Side-chain replacements in an antibody Fv against a halobacterial output domain

The target is a halobacterial output domain-containing protein, or one domain of it: MGEDTQASDGHGSDLTTIHFQRAYDWSATPPSIATVTALGTVTGIDPTELAIELETTLYDHVDPDALDGLVRDQKPEQVTVSFTFDRYRILFEGDELTVRSHDR

The starting binder is an antibody Fv: VH: QVQLQESGPGLVKPSQTLSLTCSFSGFSLSAKGAGVGWIRQPSGKGLEWLAHIYWNDEKDYNPSLKSRLTISKDTSKNQVSLKITSVTAADTAVYFCAHYELLYLKLSYWGQGTLVTVSS VL: DIQMTQSTSSLSASVGDRVTITCRASQSINNRLNWYQQKPGKAVKLLIYYGKNLQSGVPSRFSGSGSGTDYTLTISSLQQEDFATYFCQQSYSVSPTFGQGTKLEIK

Backbone model:
Amino acid sequence: MGEDTQASDGHGSDLTTIHFQRAYDWSATPPSIATVTALGTVTGIDPTELAIELETTLYDHVDPDALDGLVRDQKPEQVTVSFTFDRYRILFEGDELTVRSHDR
Amino acid sequence: QVQLQESGPGLVKPSQTLSLTCSFSGFSLSAKGAGVGWIRQPSGKGLEWLAHIYWNDEKDYNPSLKSRLTISKDTSKNQVSLKITSVTAADTAVYFCAHYELLYLKLSYWGQGTLVTVSS
Amino acid sequence: DIQMTQSTSSLSASVGDRVTITCRASQSINNRLNWYQQKPGKAVKLLIYYGKNLQSGVPSRFSGSGSGTDYTLTISSLQQEDFATYFCQQSYSVSPTFGQGTKLEIK
Repeated sequence: MGEDTQASDGHGSDLTTIHFQRAYDWSATPPSIATVTALGTVTGIDPTELAIELETTLYDHVDPDALDGLVRDQKPEQVTVSFTFDRYRILFEGDELTVRSHDR
Repeated sequence: QVQLQESGPGLVKPSQTLSLTCSFSGFSLSAKGAGVGWIRQPSGKGLEWLAHIYWNDEKDYNPSLKSRLTISKDTSKNQVSLKITSVTAADTAVYFCAHYELLYLKLSYWGQGTLVTVSS
Repeated sequence: DIQMTQSTSSLSASVGDRVTITCRASQSINNRLNWYQQKPGKAVKLLIYYGKNLQSGVPSRFSGSGSGTDYTLTISSLQQEDFATYFCQQSYSVSPTFGQGTKLEIK
């Protein structure tokens, strides 16, 4: 099986698979909701069932309103937001959301 | 300002279908993460959750009542409907609808409730 | 189903008192607990969500605390308008369940 990973942008030793990457209009879609819907796409779990199936919520990792404010209110080229959700790494960079494997 | 209002028949005969409507303003079910829930309270008793419907048309039902419940929405009219089939006296209660916020797992705003009595 | 127990069905206190209302879940619910206030003829009002977070517009005299199975609503200085019934509710499972309520009576 070929590696389906990108080289790390920080040239780390981890090789991770990008599961989801899309551009958004953050005025139309809250970053917090984009995260749960992207995870739904990645996992095949309906967003309304994610908390039970993954035994964690977005709120356990980040305040959704704070995430929305940080991503919407900052100049896109100057701010990168990253956090871990379950076994995934969530990355906001400009108008893009990336979900990739969280390498232990 | 979020507001919700329930409307229903007041009186329903046993074995008939109870139909309830929630009309709301101050939010839209086109807004991602939004939902509407139905909760009932028999006289002098506690609160019992019945169902949720979400912006993406997903639905959750109380398992003990699921075979009798149908929830639906009309996003353009800002309305949610609940039907309960084959009613009995045990379905006599005040029925509430409420705004559900998925990301916070909370019923943030409630209507004032509407009484439904099941009686012959 | 996750059972929610409010062991005190009625509680009397005076204006200015510190009041605590307790709620126990039949299993750990990891702070997925909300508190509601109900007055006769009024819409139910959310007070506290996710264990301890104050809903917008709720006076700061209300606070929530607890973890695991045991949760507490505190009113730090009881006011006349706080006469009501208080319900806890778990949001850990798909099927939310409520405690049976604690009626707060003001002397």

Heavy-chain residues carry the prefix H:, light-chain residues L:, and target residues no prefix. Numbering runs sequentially along each chain and follows no antibody scheme. Every structure and binding effect here is predicted by computation, and none is measured in a laboratory.

The site spans helices and loops. I33, V36, P47, I52, Y59 and P64 offer nonpolar surface, while T37, T48 and T57 each offer a methyl and a hydroxyl group. Among them lie the acidic D46, E49, D60, D63 and D65. Each design is built on and compared with the parent sequence, meaning the best so far.

The first replacement is H:K32→P in CDR-H1, where lysine rests against I33. In its presence, predicted binding appears greatly enhanced. Proline keeps the I33 contact, H:W55 now meets T48, and H:N56 hydrogen-bonds to D46, although H:L103 loses touch with S32. Proline restricts the backbone, so it may settle the loop in a shape that helps its neighbors reach the target. This design becomes the parent sequence.

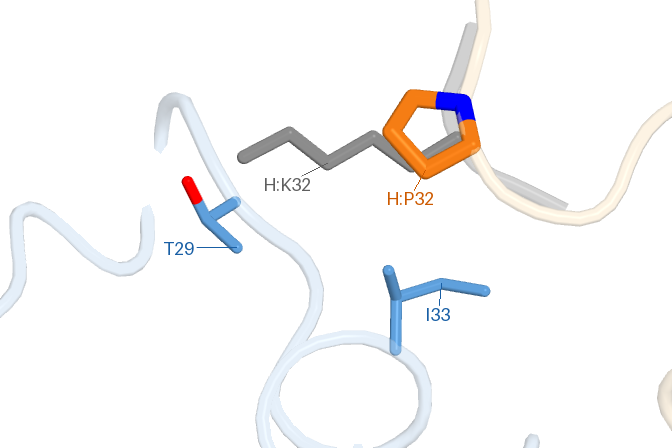
H:K32→P beside T29 and I33, with the old side chain in gray, the new one in orange and target residues in blue. Throughout, dashed lines are the polar contacts of just the one model drawn; the text counts only contacts that most of the models share.

The next design pairs H:L102→E in CDR-H3 with L:S93→N in CDR-L3. The leucine lies against T48, and the serine only grazes I52. Binding drops sharply, per the model, and the pair is discarded. There is no reliable placement of the binder to inspect. Trading a nonpolar contact for a negative charge near an acidic loop is plausibly costly, but the two effects cannot be separated.

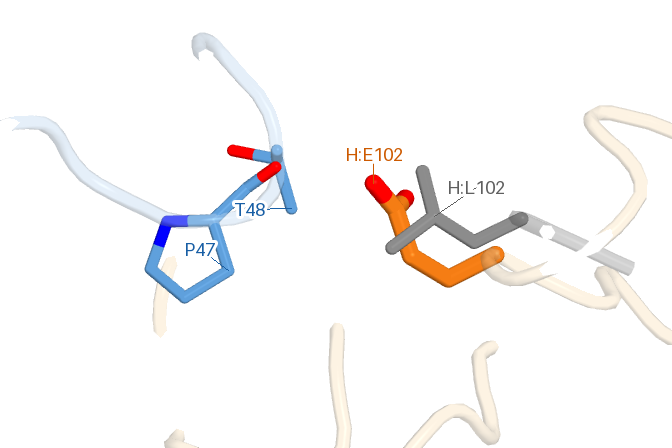
H:L102→E with target residues P47 and T48.

H:N56→D alters the CDR-H2 asparagine that hydrogen-bonds to D46. What happens to predicted binding is that it goes down, so asparagine stays. Aspartate has nearly the same shape but lacks the amide's hydrogen-bond donor, and it puts a negative charge beside D46. An attraction has probably become a repulsion.

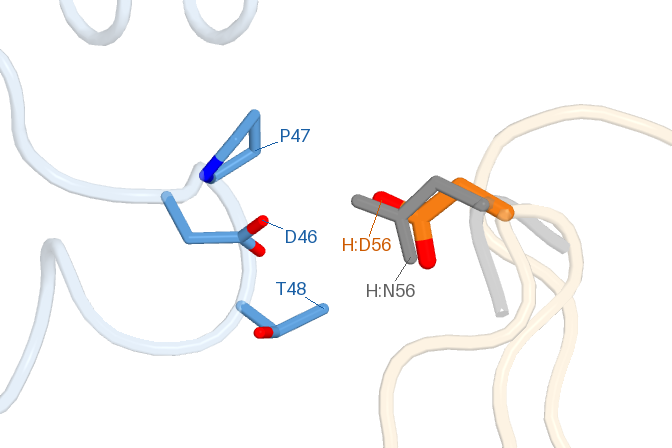
H:N56→D near D46, P47 and T48.

L:V94→L lengthens a CDR-L3 side chain that touches I52. Where this replacement is made, the binder's computed affinity climbs. Leucine touches the same residue, and its extra reach may let the two nonpolar surfaces fit more closely. It joins H:P32 in the parent sequence.

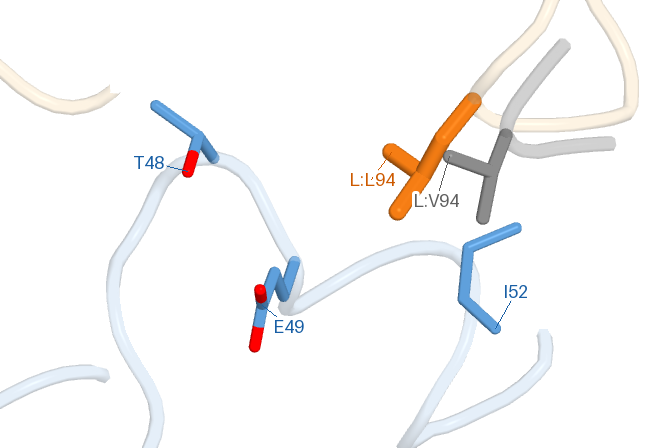
L:V94→L alongside T48, E49 and I52.

H:Y54→R replaces a CDR-H2 ring that sits against T48. It would seem that this leaves predicted affinity lower. Arginine forms a salt bridge with D46 but gives up T48, and the surrounding contacts shift. H:W55 trades P47 and T48 for T37, H:P32 leaves I33, H:L105 reaches T48, and L:R32 hydrogen-bonds to T57. The new charge pair apparently does not repay the disturbed packing, and the parent sequence stands.

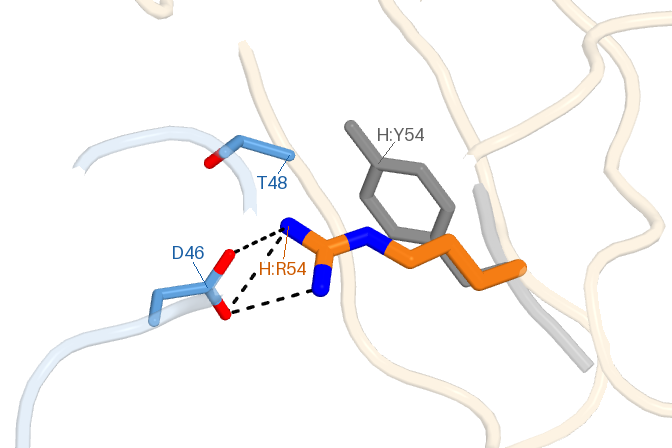
H:Y54→R with D46 and T48, the old binder superimposed on the new pose.

L:Y49→V shrinks a framework tyrosine that has no consistent contact with the target. The modeling suggests that this greatly loosens binding relative to the parent sequence, so tyrosine is kept. No dependable complex emerges, and the contacts do not explain the loss. The ring may support the neighboring binding loops.

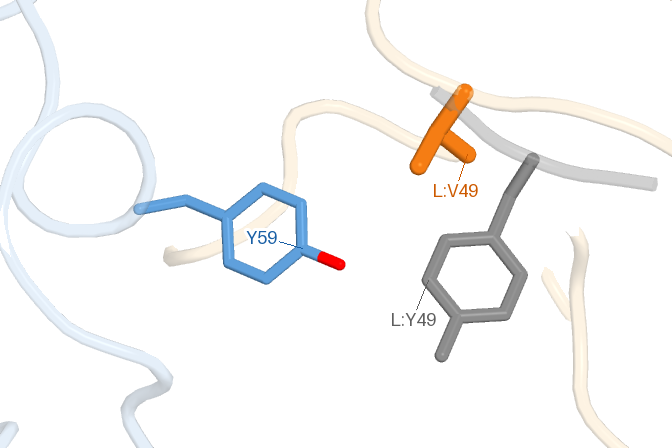
L:Y49→V and target residue Y59.

L:N53→Q extends a CDR-L2 amide that hydrogen-bonds to Y59. With glutamine present, predicted binding appears essentially unaffected. The longer side chain leans on Y59 instead of bonding to it, perhaps exchanging one modest interaction for another. The replacement is not carried forward.

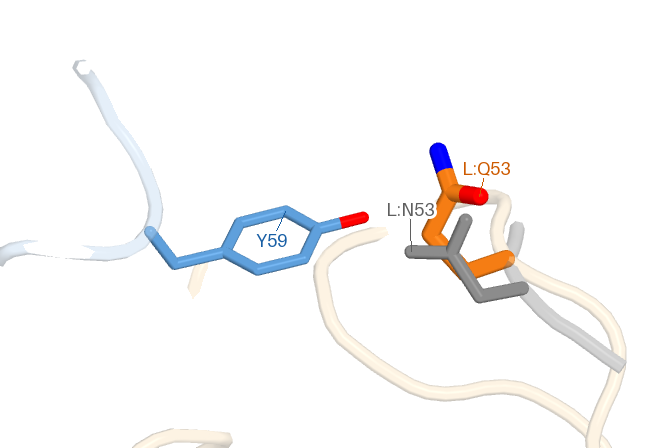
L:N53→Q next to Y59.

H:W55→F puts a smaller ring in CDR-H2, where tryptophan covers P47 and T48. Binding falls, according to the model. Phenylalanine makes no lasting contact with the target, which suggests that being aromatic is not enough and that the breadth of tryptophan's double ring is needed to reach this loop. Tryptophan remains.

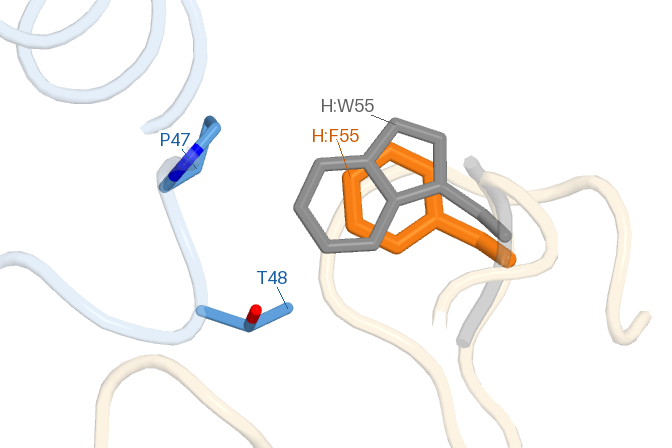
H:W55→F with P47 and T48.

H:L103→I moves the branch point of a CDR-H3 side chain nestled among S32, I33, V36 and P64. Here computed binding more or less stays put. Isoleucine loses S32 but retains the nonpolar partners, so this patch seems to accept either shape. The parent sequence is unchanged.

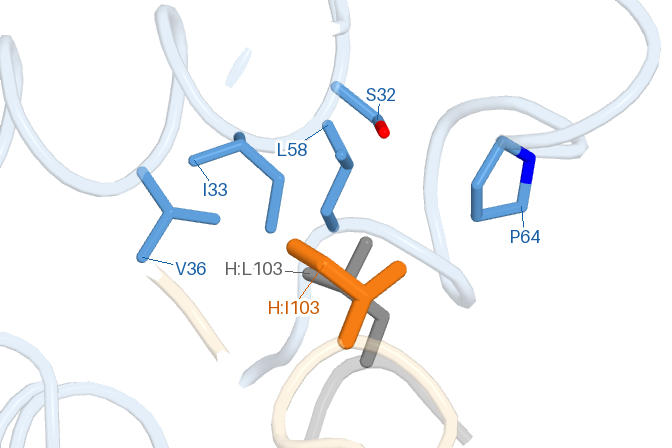
H:L103→I among S32, I33, V36, L58 and P64.

Another design combines H:Y104→H in CDR-H3 with L:Y50→V in CDR-L2. H:Y104 lies against Y59 and P64 and hydrogen-bonds to D63 and D65, including the D65 backbone. L:Y50 touches Y59 and hydrogen-bonds to T57 and D60. Where both replacements are made, expected affinity falls steeply, and neither is kept. The binder cannot be placed with confidence. Losing rings and hydroxyls around Y59 is a likely cause, though the share owed to each replacement is unknown.

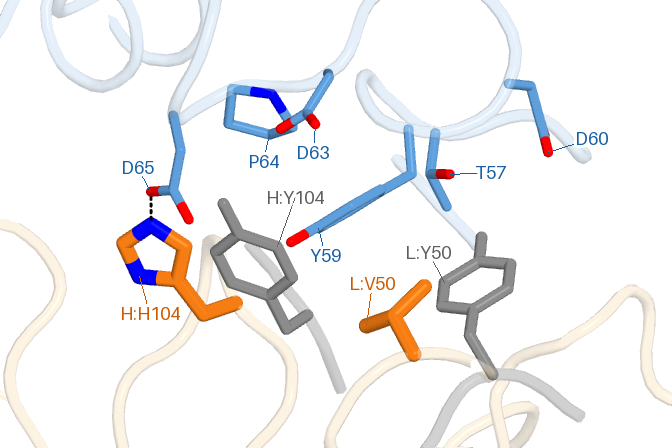
H:Y104→H and L:Y50→V with T57, Y59, D60, D63, P64 and D65.

H:Y54→W comes together with H:L103→I. The tyrosine contacts T48, and the leucine contacts S32, I33, V36 and P64. The pair would seem to leave modeled affinity higher. Both new side chains keep those partners. Elsewhere, H:Y104 settles against D65, L:R32 meets T57, and L:Y49 hydrogen-bonds to D65, while H:P32 leaves I33 and L:Y50 loses its bond to D60. Since H:L103→I alone makes little difference on the same parent sequence, tryptophan is the likelier contributor, perhaps by covering T48 more fully. Both replacements enter the parent sequence.

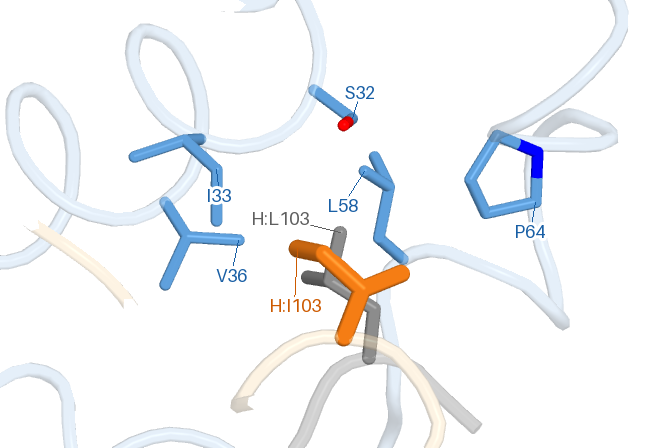
H:L103→I in the paired design, with S32, I33, V36, L58 and P64.

H:W55→L removes the CDR-H2 tryptophan, which now spans T37, P47 and T48. The modeled complex suggests much looser binding than with the parent sequence. Leucine finds no stable partner on the target, and although L:R32 gains a hydrogen bond to T57, H:D60 comes near the similarly charged E49. As with phenylalanine, the smaller side chain probably cannot fill the space, and it is set aside.

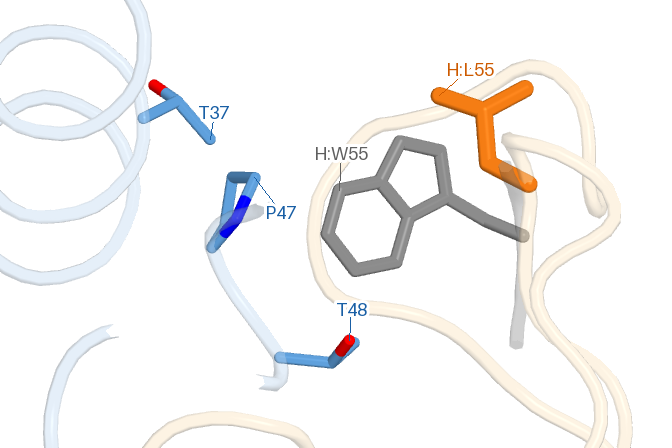
H:W55→L near T37, P47 and T48.

L:Y50→W enlarges the CDR-L2 ring that touches Y59 and hydrogen-bonds to T57. In the presence of this replacement, predicted binding appears diminished. Tryptophan still meets Y59 but makes no bond to T57, and L:R32 switches from resting on T57 to hydrogen-bonding with it. The tyrosine hydroxyl seems to be worth more here than added ring area, and tyrosine is retained.

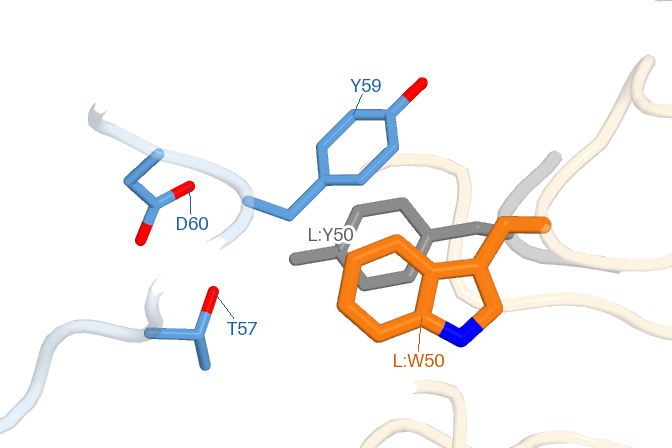
L:Y50→W beside T57, Y59 and D60.

H:N56→L and L:Y50→R together replace the asparagine bonded to D46 and the tyrosine that engages T57 and Y59. Binding drops markedly, per the model, and the parent sequence stands. Leucine touches P47 and arginine lies along Y59, but neither keeps its predecessor's hydrogen bond. H:E58 also loses its packing against D46, as does L:R32 against T57. The missing bonds would fit the earlier results at both positions, but neither replacement can be singled out.

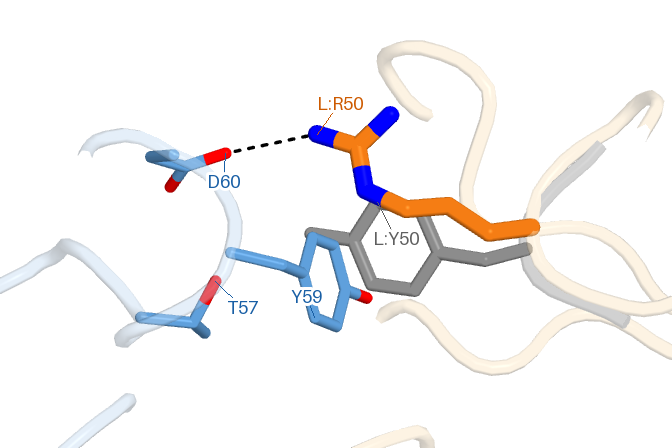
L:Y50→R with T57, Y59 and D60.

H:G33→Y adds a large side chain in CDR-H1, where glycine only brushes I33. What happens to computed binding is that it goes far down, so glycine stays. Tyrosine contacts I33, V36 and P47 and hydrogen-bonds to both the side chain and backbone of T37. H:E58 gains a bond to T48 and is no longer close to E49, and the light chain adds packing at T57 and Y59. Against this, H:N56 loses D46 and H:L102 loses P47. The contacts alone do not explain so large a decline. The loop may need glycine's small size or backbone freedom.

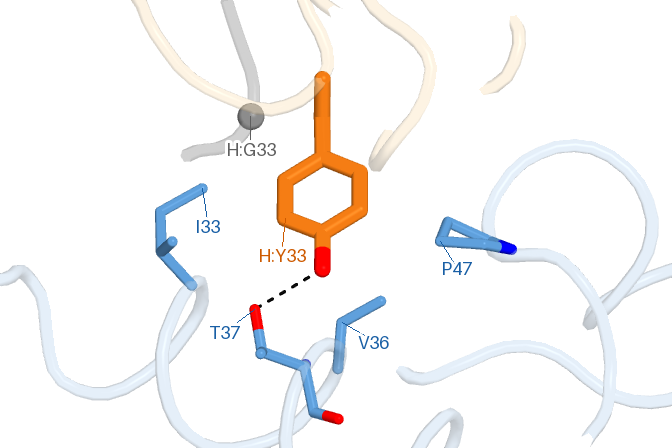
H:G33→Y among I33, V36, T37 and P47.

The best design overall carries H:K32→P, H:Y54→W, H:L103→I and L:V94→L. It is predicted to bind far better than the starting Fv, and its interface is modeled with confidence.

Its sequence is: VH: QVQLQESGPGLVKPSQTLSLTCSFSGFSLSAPGAGVGWIRQPSGKGLEWLAHIWWNDEKDYNPSLKSRLTISKDTSKNQVSLKITSVTAADTAVYFCAHYELIYLKLSYWGQGTLVTVSS VL: DIQMTQSTSSLSASVGDRVTITCRASQSINNRLNWYQQKPGKAVKLLIYYGKNLQSGVPSRFSGSGSGTDYTLTISSLQQEDFATYFCQQSYSLSPTFGQGTKLEIK

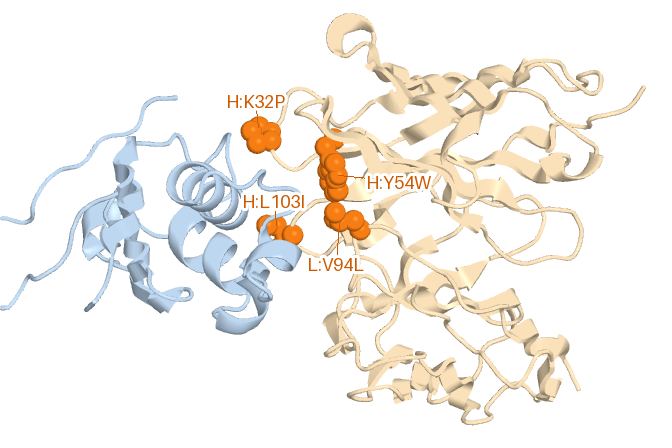
The whole final complex, with the target in pale blue, the binder in pale orange and side chains that differ from the start as orange spheres.

For this target, the predictions favor broad rings against the loop around P47 and T48, with tryptophan at H:54 and H:55 and the nonpolar H:L102 alongside. Next to them, they favor asparagine at H:56, which can donate a hydrogen bond to D46. Either leucine or isoleucine at H:103 suits the patch formed by I33, V36 and P64, and leucine is preferred to valine at L:94, against I52. Around Y59, the best design keeps H:Y104 and L:Y50, whose rings pack while they hydrogen-bond to D65 and T57 respectively, and L:N30 and L:R32 engage D60. Proline at H:32, glycine at H:33 and tyrosine at L:49 are also favored, possibly for their influence on loop shape.

The predictions argue against adding negative charge near D46, shrinking H:W55, putting bulk at H:33 or giving up the hydrogen bonds of H:N56 and L:Y50. Although the site is acidic, neither design that adds an arginine is favored, and a new salt bridge or extra contact has to be weighed against the interactions it displaces.